Designing a minibinder against a Mor transcription activator domain

A tyrosine on a strand sits in the middle of this site, with a second tyrosine and several arginines around it. It belongs to the target, a Mor transcription activator domain-containing protein from Hyphomicrobiales. Every structure and binding outcome here is computed, and none has been measured.

Target sequence: MMTPLAPPPEVMRLAEVIGEPAALALIEAFPGLRIYVPRSPTERIMAAIGAEAAAQLARAYGGEYLKVPAAKQWRVTIYRTRGLSYADIARRVGSTEDGVWRILSRAAMTSPQLDLFDQR

Starting minibinder, 90 residues: DLSLLIALIEKRIALYEANPDLLKTEDDVTDYFNELIEEISDKAGDDEFEPEVKAIIAEFDKLEAAGDENIGEAFIAMLKEQVEKLKAAQ

This is the structural model for those sequences.
Amino acid sequence: MMTPLAPPPEVMRLAEVIGEPAALALIEAFPGLRIYVPRSPTERIMAAIGAEAAAQLARAYGGEYLKVPAAKQWRVTIYRTRGLSYADIARRVGSTEDGVWRILSRAAMTSPQLDLFDQR
Amino acid sequence: DLSLLIALIEKRIALYEANPDLLKTEDDVTDYFNELIEEISDKAGDDEFEPEVKAIIAEFDKLEAAGDENIGEAFIAMLKEQVEKLKAAQ
Repeated sequence: MMTPLAPPPEVMRLAEVIGEPAALALIEAFPGLRIYVPRSPTERIMAAIGAEAAAQLARAYGGEYLKVPAAKQWRVTIYRTRGLSYADIARRVGSTEDGVWRILSRAAMTSPQLDLFDQR
Repeated sequence: DLSLLIALIEKRIALYEANPDLLKTEDDVTDYFNELIEEISDKAGDDEFEPEVKAIIAEFDKLEAAGDENIGEAFIAMLKEQVEKLKAAQ
């Protein structure tokens, strides 16, 4: 069983407001972008993160300019635990398969659950 | 300096003037504004024009609070005012 990296601080702050699943969905929709958070959620934002999370985001950030994290390294580990191939992960995060491999190799060095990849 | 920001805003003004049906609802206007903000971030970088964008956000917030029935026209008029301020600051 693989364990993903802990979310980085900027993802944790977002997850405290809307929850980790919705934070991931927001990041997938707007990776690394600054967005205006409307005081009343739009259909676009509700479709991306769900109506409840959209309301939570609006209560916390409504009328503000929010920097959405890209969280590439964190997302790579999540997608791998979901069973996505290196090629599919690379496509999703805008990386190469070698870049994905390097991220996962580093995560394996810091996690006992990932030691299975270091077999000689 | 401010030329890229002005061009991006003017493009959005021109697009509306070519098709006023783009901005019929508050959702339409909010999504349009977010498309502009996303484009600024994409073409100029994360922190580029941050004070100018924050000033536009503050004006948009006032516009939403005012509750104009013609929100699309009011938004475009606000963008035109911001362009004039930006040109004067160059």

The binder's second and third helices meet that tyrosine, Y36, and its companion Y65, while acidic binder residues pair with the target's R34, R39, R44 and K67. Each round mutates the parent, meaning the best design so far, and is judged against it.

1. What happens when the binder takes D47Y, in the loop between those helices, along with V53M in helix 3? Result: The modelled interaction gets weaker. In the parent, D47 forms a salt bridge with target R34, and V53 rests against target Y65. The variant cannot be placed on the target with confidence. Losing the charge or lengthening the hydrophobic side chain could each be responsible.

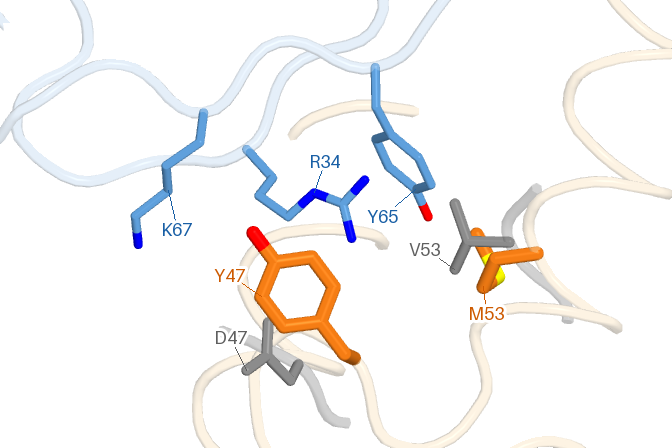
D47Y and V53M are shown with old side chains in gray, new ones in orange, and target R34, Y65 and K67 in blue. In every panel, a dashed line is a polar contact in that particular model; a bond that most other predictions lack is treated as absent in the text.

2. How does I57W, in helix 3, fare? Result: It weakens the modelled interaction. I57 lies against both target tyrosines, Y36 and Y65, and with tryptophan no reliable binding arrangement emerges. The double ring is probably too large for the space that isoleucine fills.

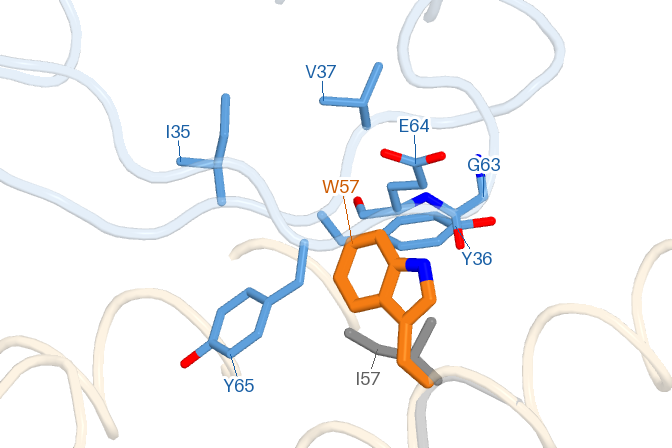
I57W is laid onto the parent's pose, near target Y36 and Y65.

3. What does D31G do in helix 2? Result: The modelled interaction is weaker. D31 touches target R44, whereas the glycine variant has no dependable pose. Glycine removes an acidic side chain beside a positive one and also tends to loosen helices, so either effect may contribute.

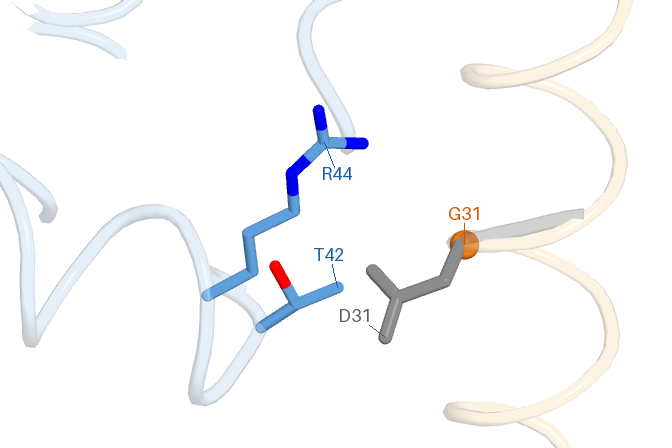
D31G is overlaid on the parent's pose, beside target T42 and R44.

4. And I37F, further along helix 2? Result: Again the modelled interaction weakens. I37 nestles among target I35, Y36 and Y65. The variant's placement is uncertain, but a rigid ring plausibly fits this hydrophobic patch less well than an aliphatic chain does.

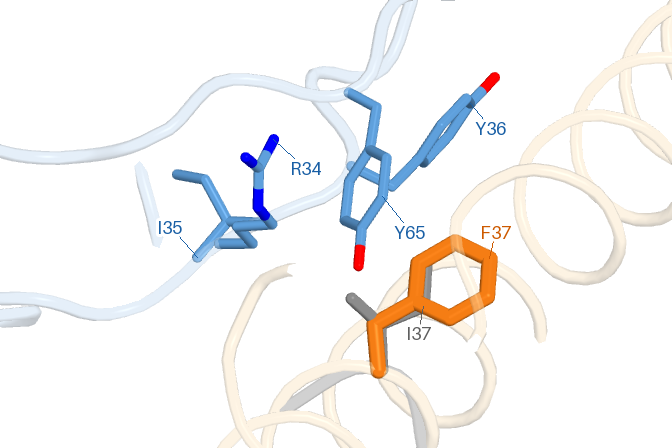
I37F is superimposed on the parent's pose, among target I35, Y36 and Y65.

5. What follows from pairing N34I in helix 2 with E64G in helix 3? Result: The modelled interaction becomes far weaker. Both original residues hydrogen-bond to target Y36, with N34 reaching its backbone. Neither replacement has a side chain that can do so, and no convincing complex is predicted. The lost bonds are a likely cause, though their shares cannot be separated.

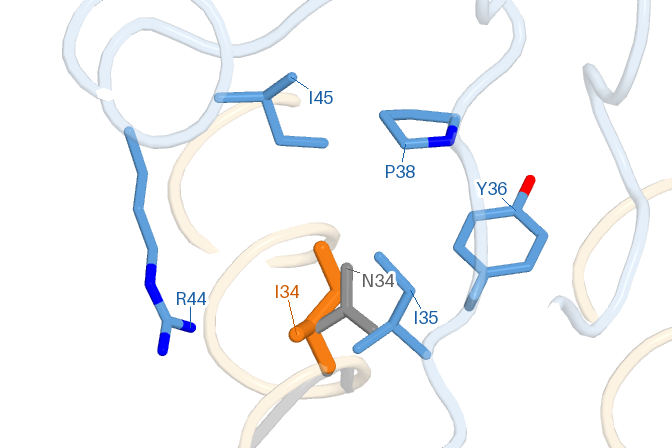
N34I is laid onto the parent's pose, near target Y36, P38 and R44.

6. Suppose E38K reverses a charge in helix 2: what then? Result: The modelled interaction is essentially unchanged, and the starting design remains the parent. E38 touches target F30 and forms a salt bridge with target R44, while K38 leans on target L33 instead. Binder N34 and I37 gain contacts with target I35 and R34, respectively, which may offset the lost bridge.

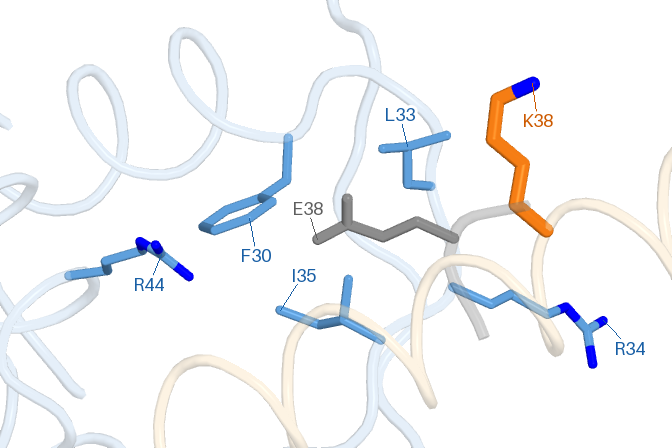
E38K is shown with target F30, L33 and R44.

7. What do N34Q and I37M do together in helix 2? Result: The modelled interaction gets far stronger, and both mutations enter the parent. Q34 keeps the hydrogen bond to the target's Y36 backbone and, being longer, also bonds to T42 and reaches P38 and R44. M37 gives up target I35, stays against both tyrosines and adds a backbone hydrogen bond to Y65. Elsewhere, binder E35 pairs with target R44 and binder D42 meets target L33, while binder E50 loses its bridge to target R34. Longer, flexible side chains seem to suit this surface, but neither mutation can be credited alone.

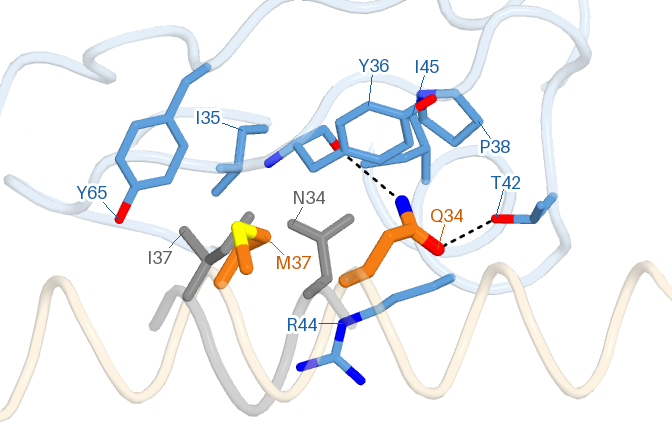
N34Q and I37M appear with target Y36, P38, T42, R44 and Y65.

8. What is the effect of F60I in helix 3? Result: A much weaker modelled interaction follows. F60 sits against target Y36, and the isoleucine variant cannot be positioned reliably. A shorter, branched side chain presumably cannot replace the contact between aromatic rings.

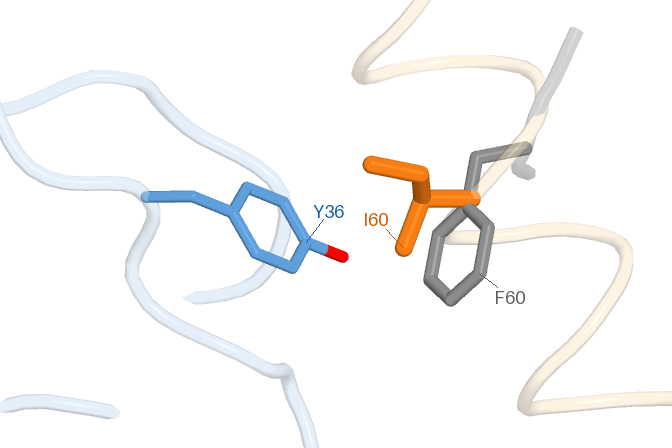
F60I is shown beside target Y36.

9. How about S41Y in helix 2? Result: The modelled interaction weakens sharply. The parent's small serine tucks against target R34 and hydrogen-bonds to its backbone. Tyrosine also carries a hydroxyl, but at the far end of a bulky ring that probably cannot fit so close to the strand. Its own contacts remain unresolved.

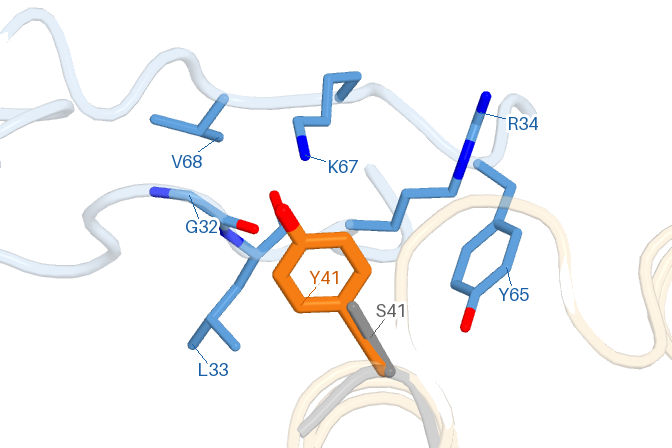
S41Y is overlaid on the parent's pose, near target L33, R34 and Y65.

10. Where do E50D and I57F, both in helix 3, leave the design? Result: They make the modelled interaction far weaker, with no trustworthy pose. E50 has no stable target contact in this parent, whereas I57 touches target Y36 and Y65. Crowding by a ring at position 57 would agree with round 2, although the paired mutation leaves that an inference.

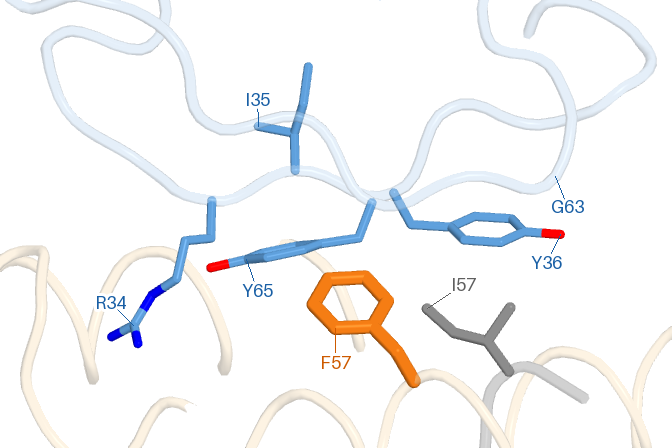
I57F appears with target Y36, G63 and Y65.

11. What comes of M37L, an exchange of similarly sized hydrophobic residues in helix 2? Result: The modelled interaction is much weaker. M37 lies along target Y36 and Y65, and with leucine the prediction settles on no clear arrangement. Shape appears to matter here: unbranched methionine may thread into a space that forked leucine cannot.

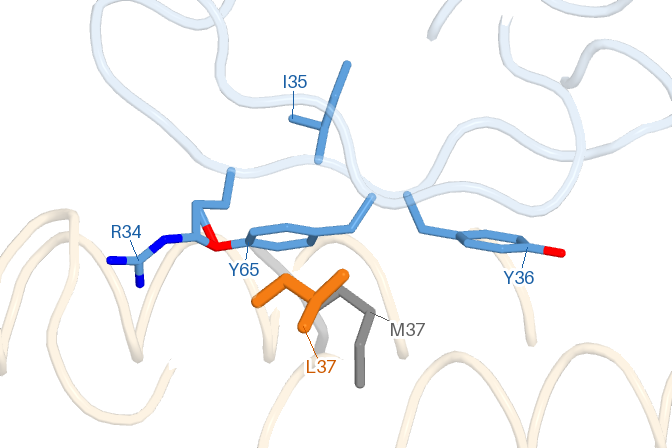
M37L is shown among target I35, Y36 and Y65.

12. What if I40N in helix 2 accompanies V53M in helix 3? Result: The modelled interaction loses a great deal of strength. I40 only grazes target Y65, V53 sits against it, and the variant's contacts are uncertain. Polar asparagine might disturb the binder's own packing, or methionine might crowd the tyrosine. As in round 1, the effect of V53M is not isolated.

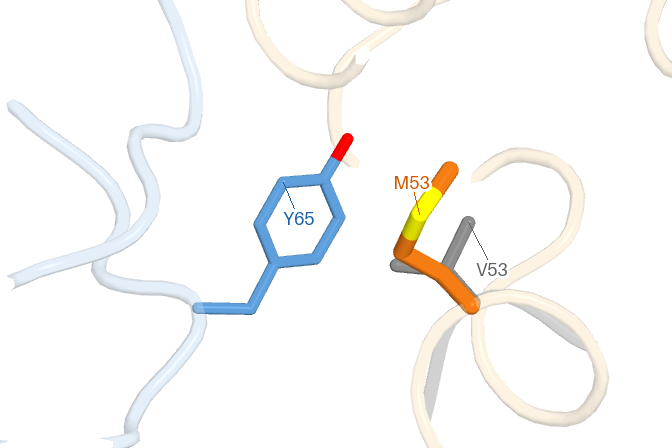
V53M is superimposed on the parent's pose, next to target Y65.

13. What does D27E change near the start of helix 2? Result: The modelled interaction grows stronger, and the mutation is carried forward. D27 has no persistent target contact in the parent, but E27 hydrogen-bonds to the backbone of target E43. The extra methylene probably supplies the reach. The gain comes even though binder D31 loses its hydrogen bond to target T42, and binder Q34 its bond to the Y36 backbone.

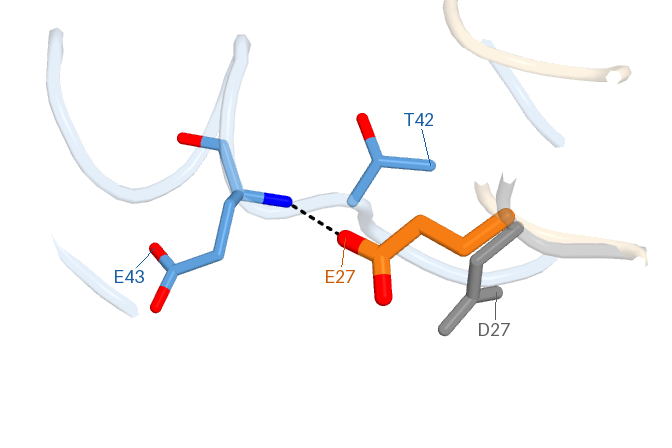
D27E is shown with target T42 and E43.

14. How does the design respond to E38N in helix 2? Result: Its modelled interaction gets weaker. E38 contacts target F30 and I35 and forms a salt bridge with R44, whereas N38 retains only F30. Binder Q34 also lets go of target T42 and R44, and M37 loses its hydrogen bond to target Y65. Binder D31 now meets R44, and E27 meets T42 but sits near the like-charged target E43. Since lysine is tolerated here in an earlier parent, lost length and disturbed neighbours may matter more than charge alone.

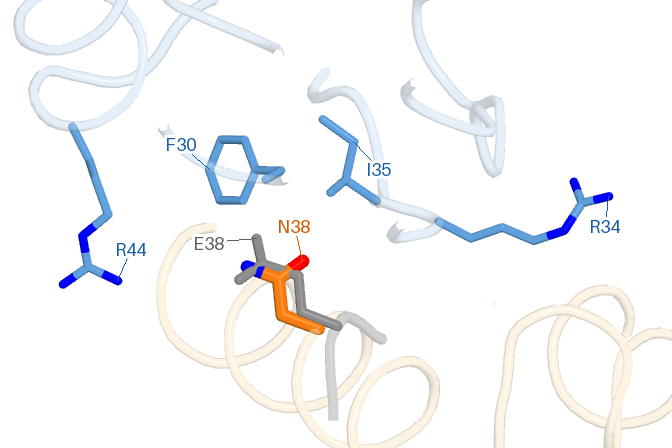
E38N appears with target F30, I35 and R44.

15. What happens with D31E, in the same helix? Result: The modelled interaction strengthens, and E31 joins the parent. D31 only brushes target T42 and R44, while E31 lies against both and hydrogen-bonds to the target backbone at E43 and R44. Binder Q34 regains its bond to the Y36 backbone and settles against T42, and binder E38 adds packing with R44. The longer side chain apparently brings its carboxylate within range of the backbone amides.

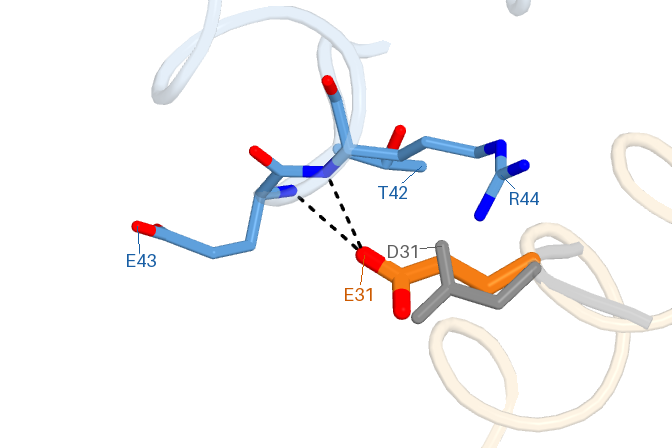
D31E is shown beside target T42, E43 and R44.

16. And what of M37Y in helix 2? Result: The modelled interaction turns far weaker, so methionine stays. M37 fits against target Y36 and Y65, but the tyrosine variant yields no credible placement. Together with phenylalanine and leucine, this suggests a space that favors a slender, flexible chain.

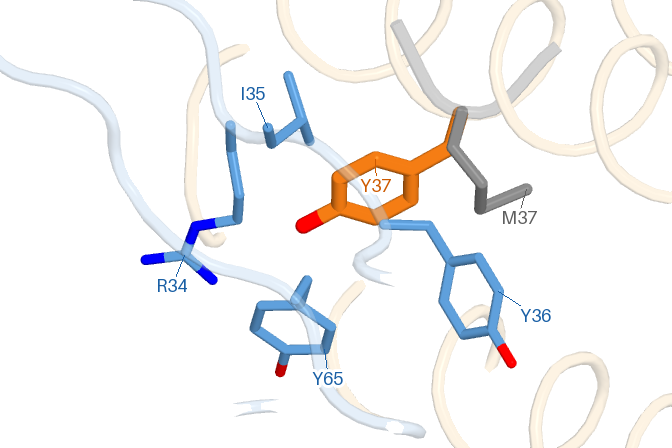
M37Y appears among target I35, Y36 and Y65.

The best design overall is the one from round 15. It carries D27E, D31E, N34Q and I37M, its interface is predicted with confidence, and its modelled interaction is far stronger than the starting design's.

Final sequence: DLSLLIALIEKRIALYEANPDLLKTEEDVTEYFQELMEEISDKAGDDEFEPEVKAIIAEFDKLEAAGDENIGEAFIAMLKEQVEKLKAAQ

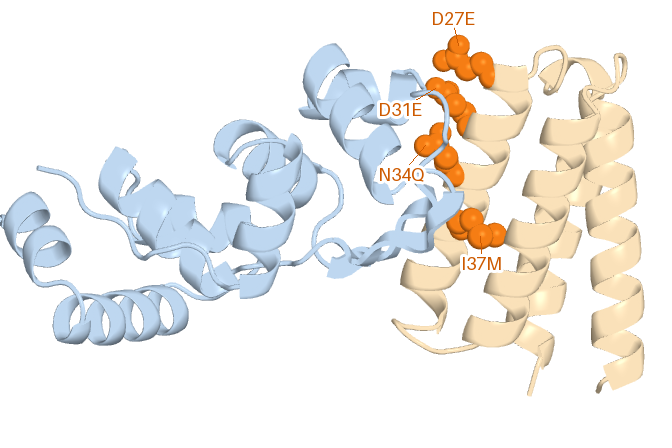
The whole final complex is shown with the target in pale blue, the binder in pale orange, and side chains that differ from the start as orange spheres.

So what does this target want from a binder? Around its Y36 and Y65, the predictions favor a closely fitted hydrophobic surface: methionine at binder position 37, isoleucine at 57 and phenylalanine at 60. Binder F33 and V53 complete that surface, though neither is tested alone.

Along the target's exposed backbone, they favor polar side chains of suitable length. Glutamates at binder positions 27 and 31 reach the stretch from T42 to R44, glutamine at 34 spans Y36 and T42, and a small serine at 41 fits against R34. Acidic residues surround this centre, with binder E35 and E38 facing target R44, D46 facing K67, D47 facing R34 and D61 facing R39, although the worth of each salt bridge is not established.

The predictions disfavor aromatic rings at binder positions 37, 41 and 57, leucine at 37, isoleucine at 60, glycine at 31 and asparagine at 38. On this surface, they reward matching a side chain's length and shape as closely as its chemical class.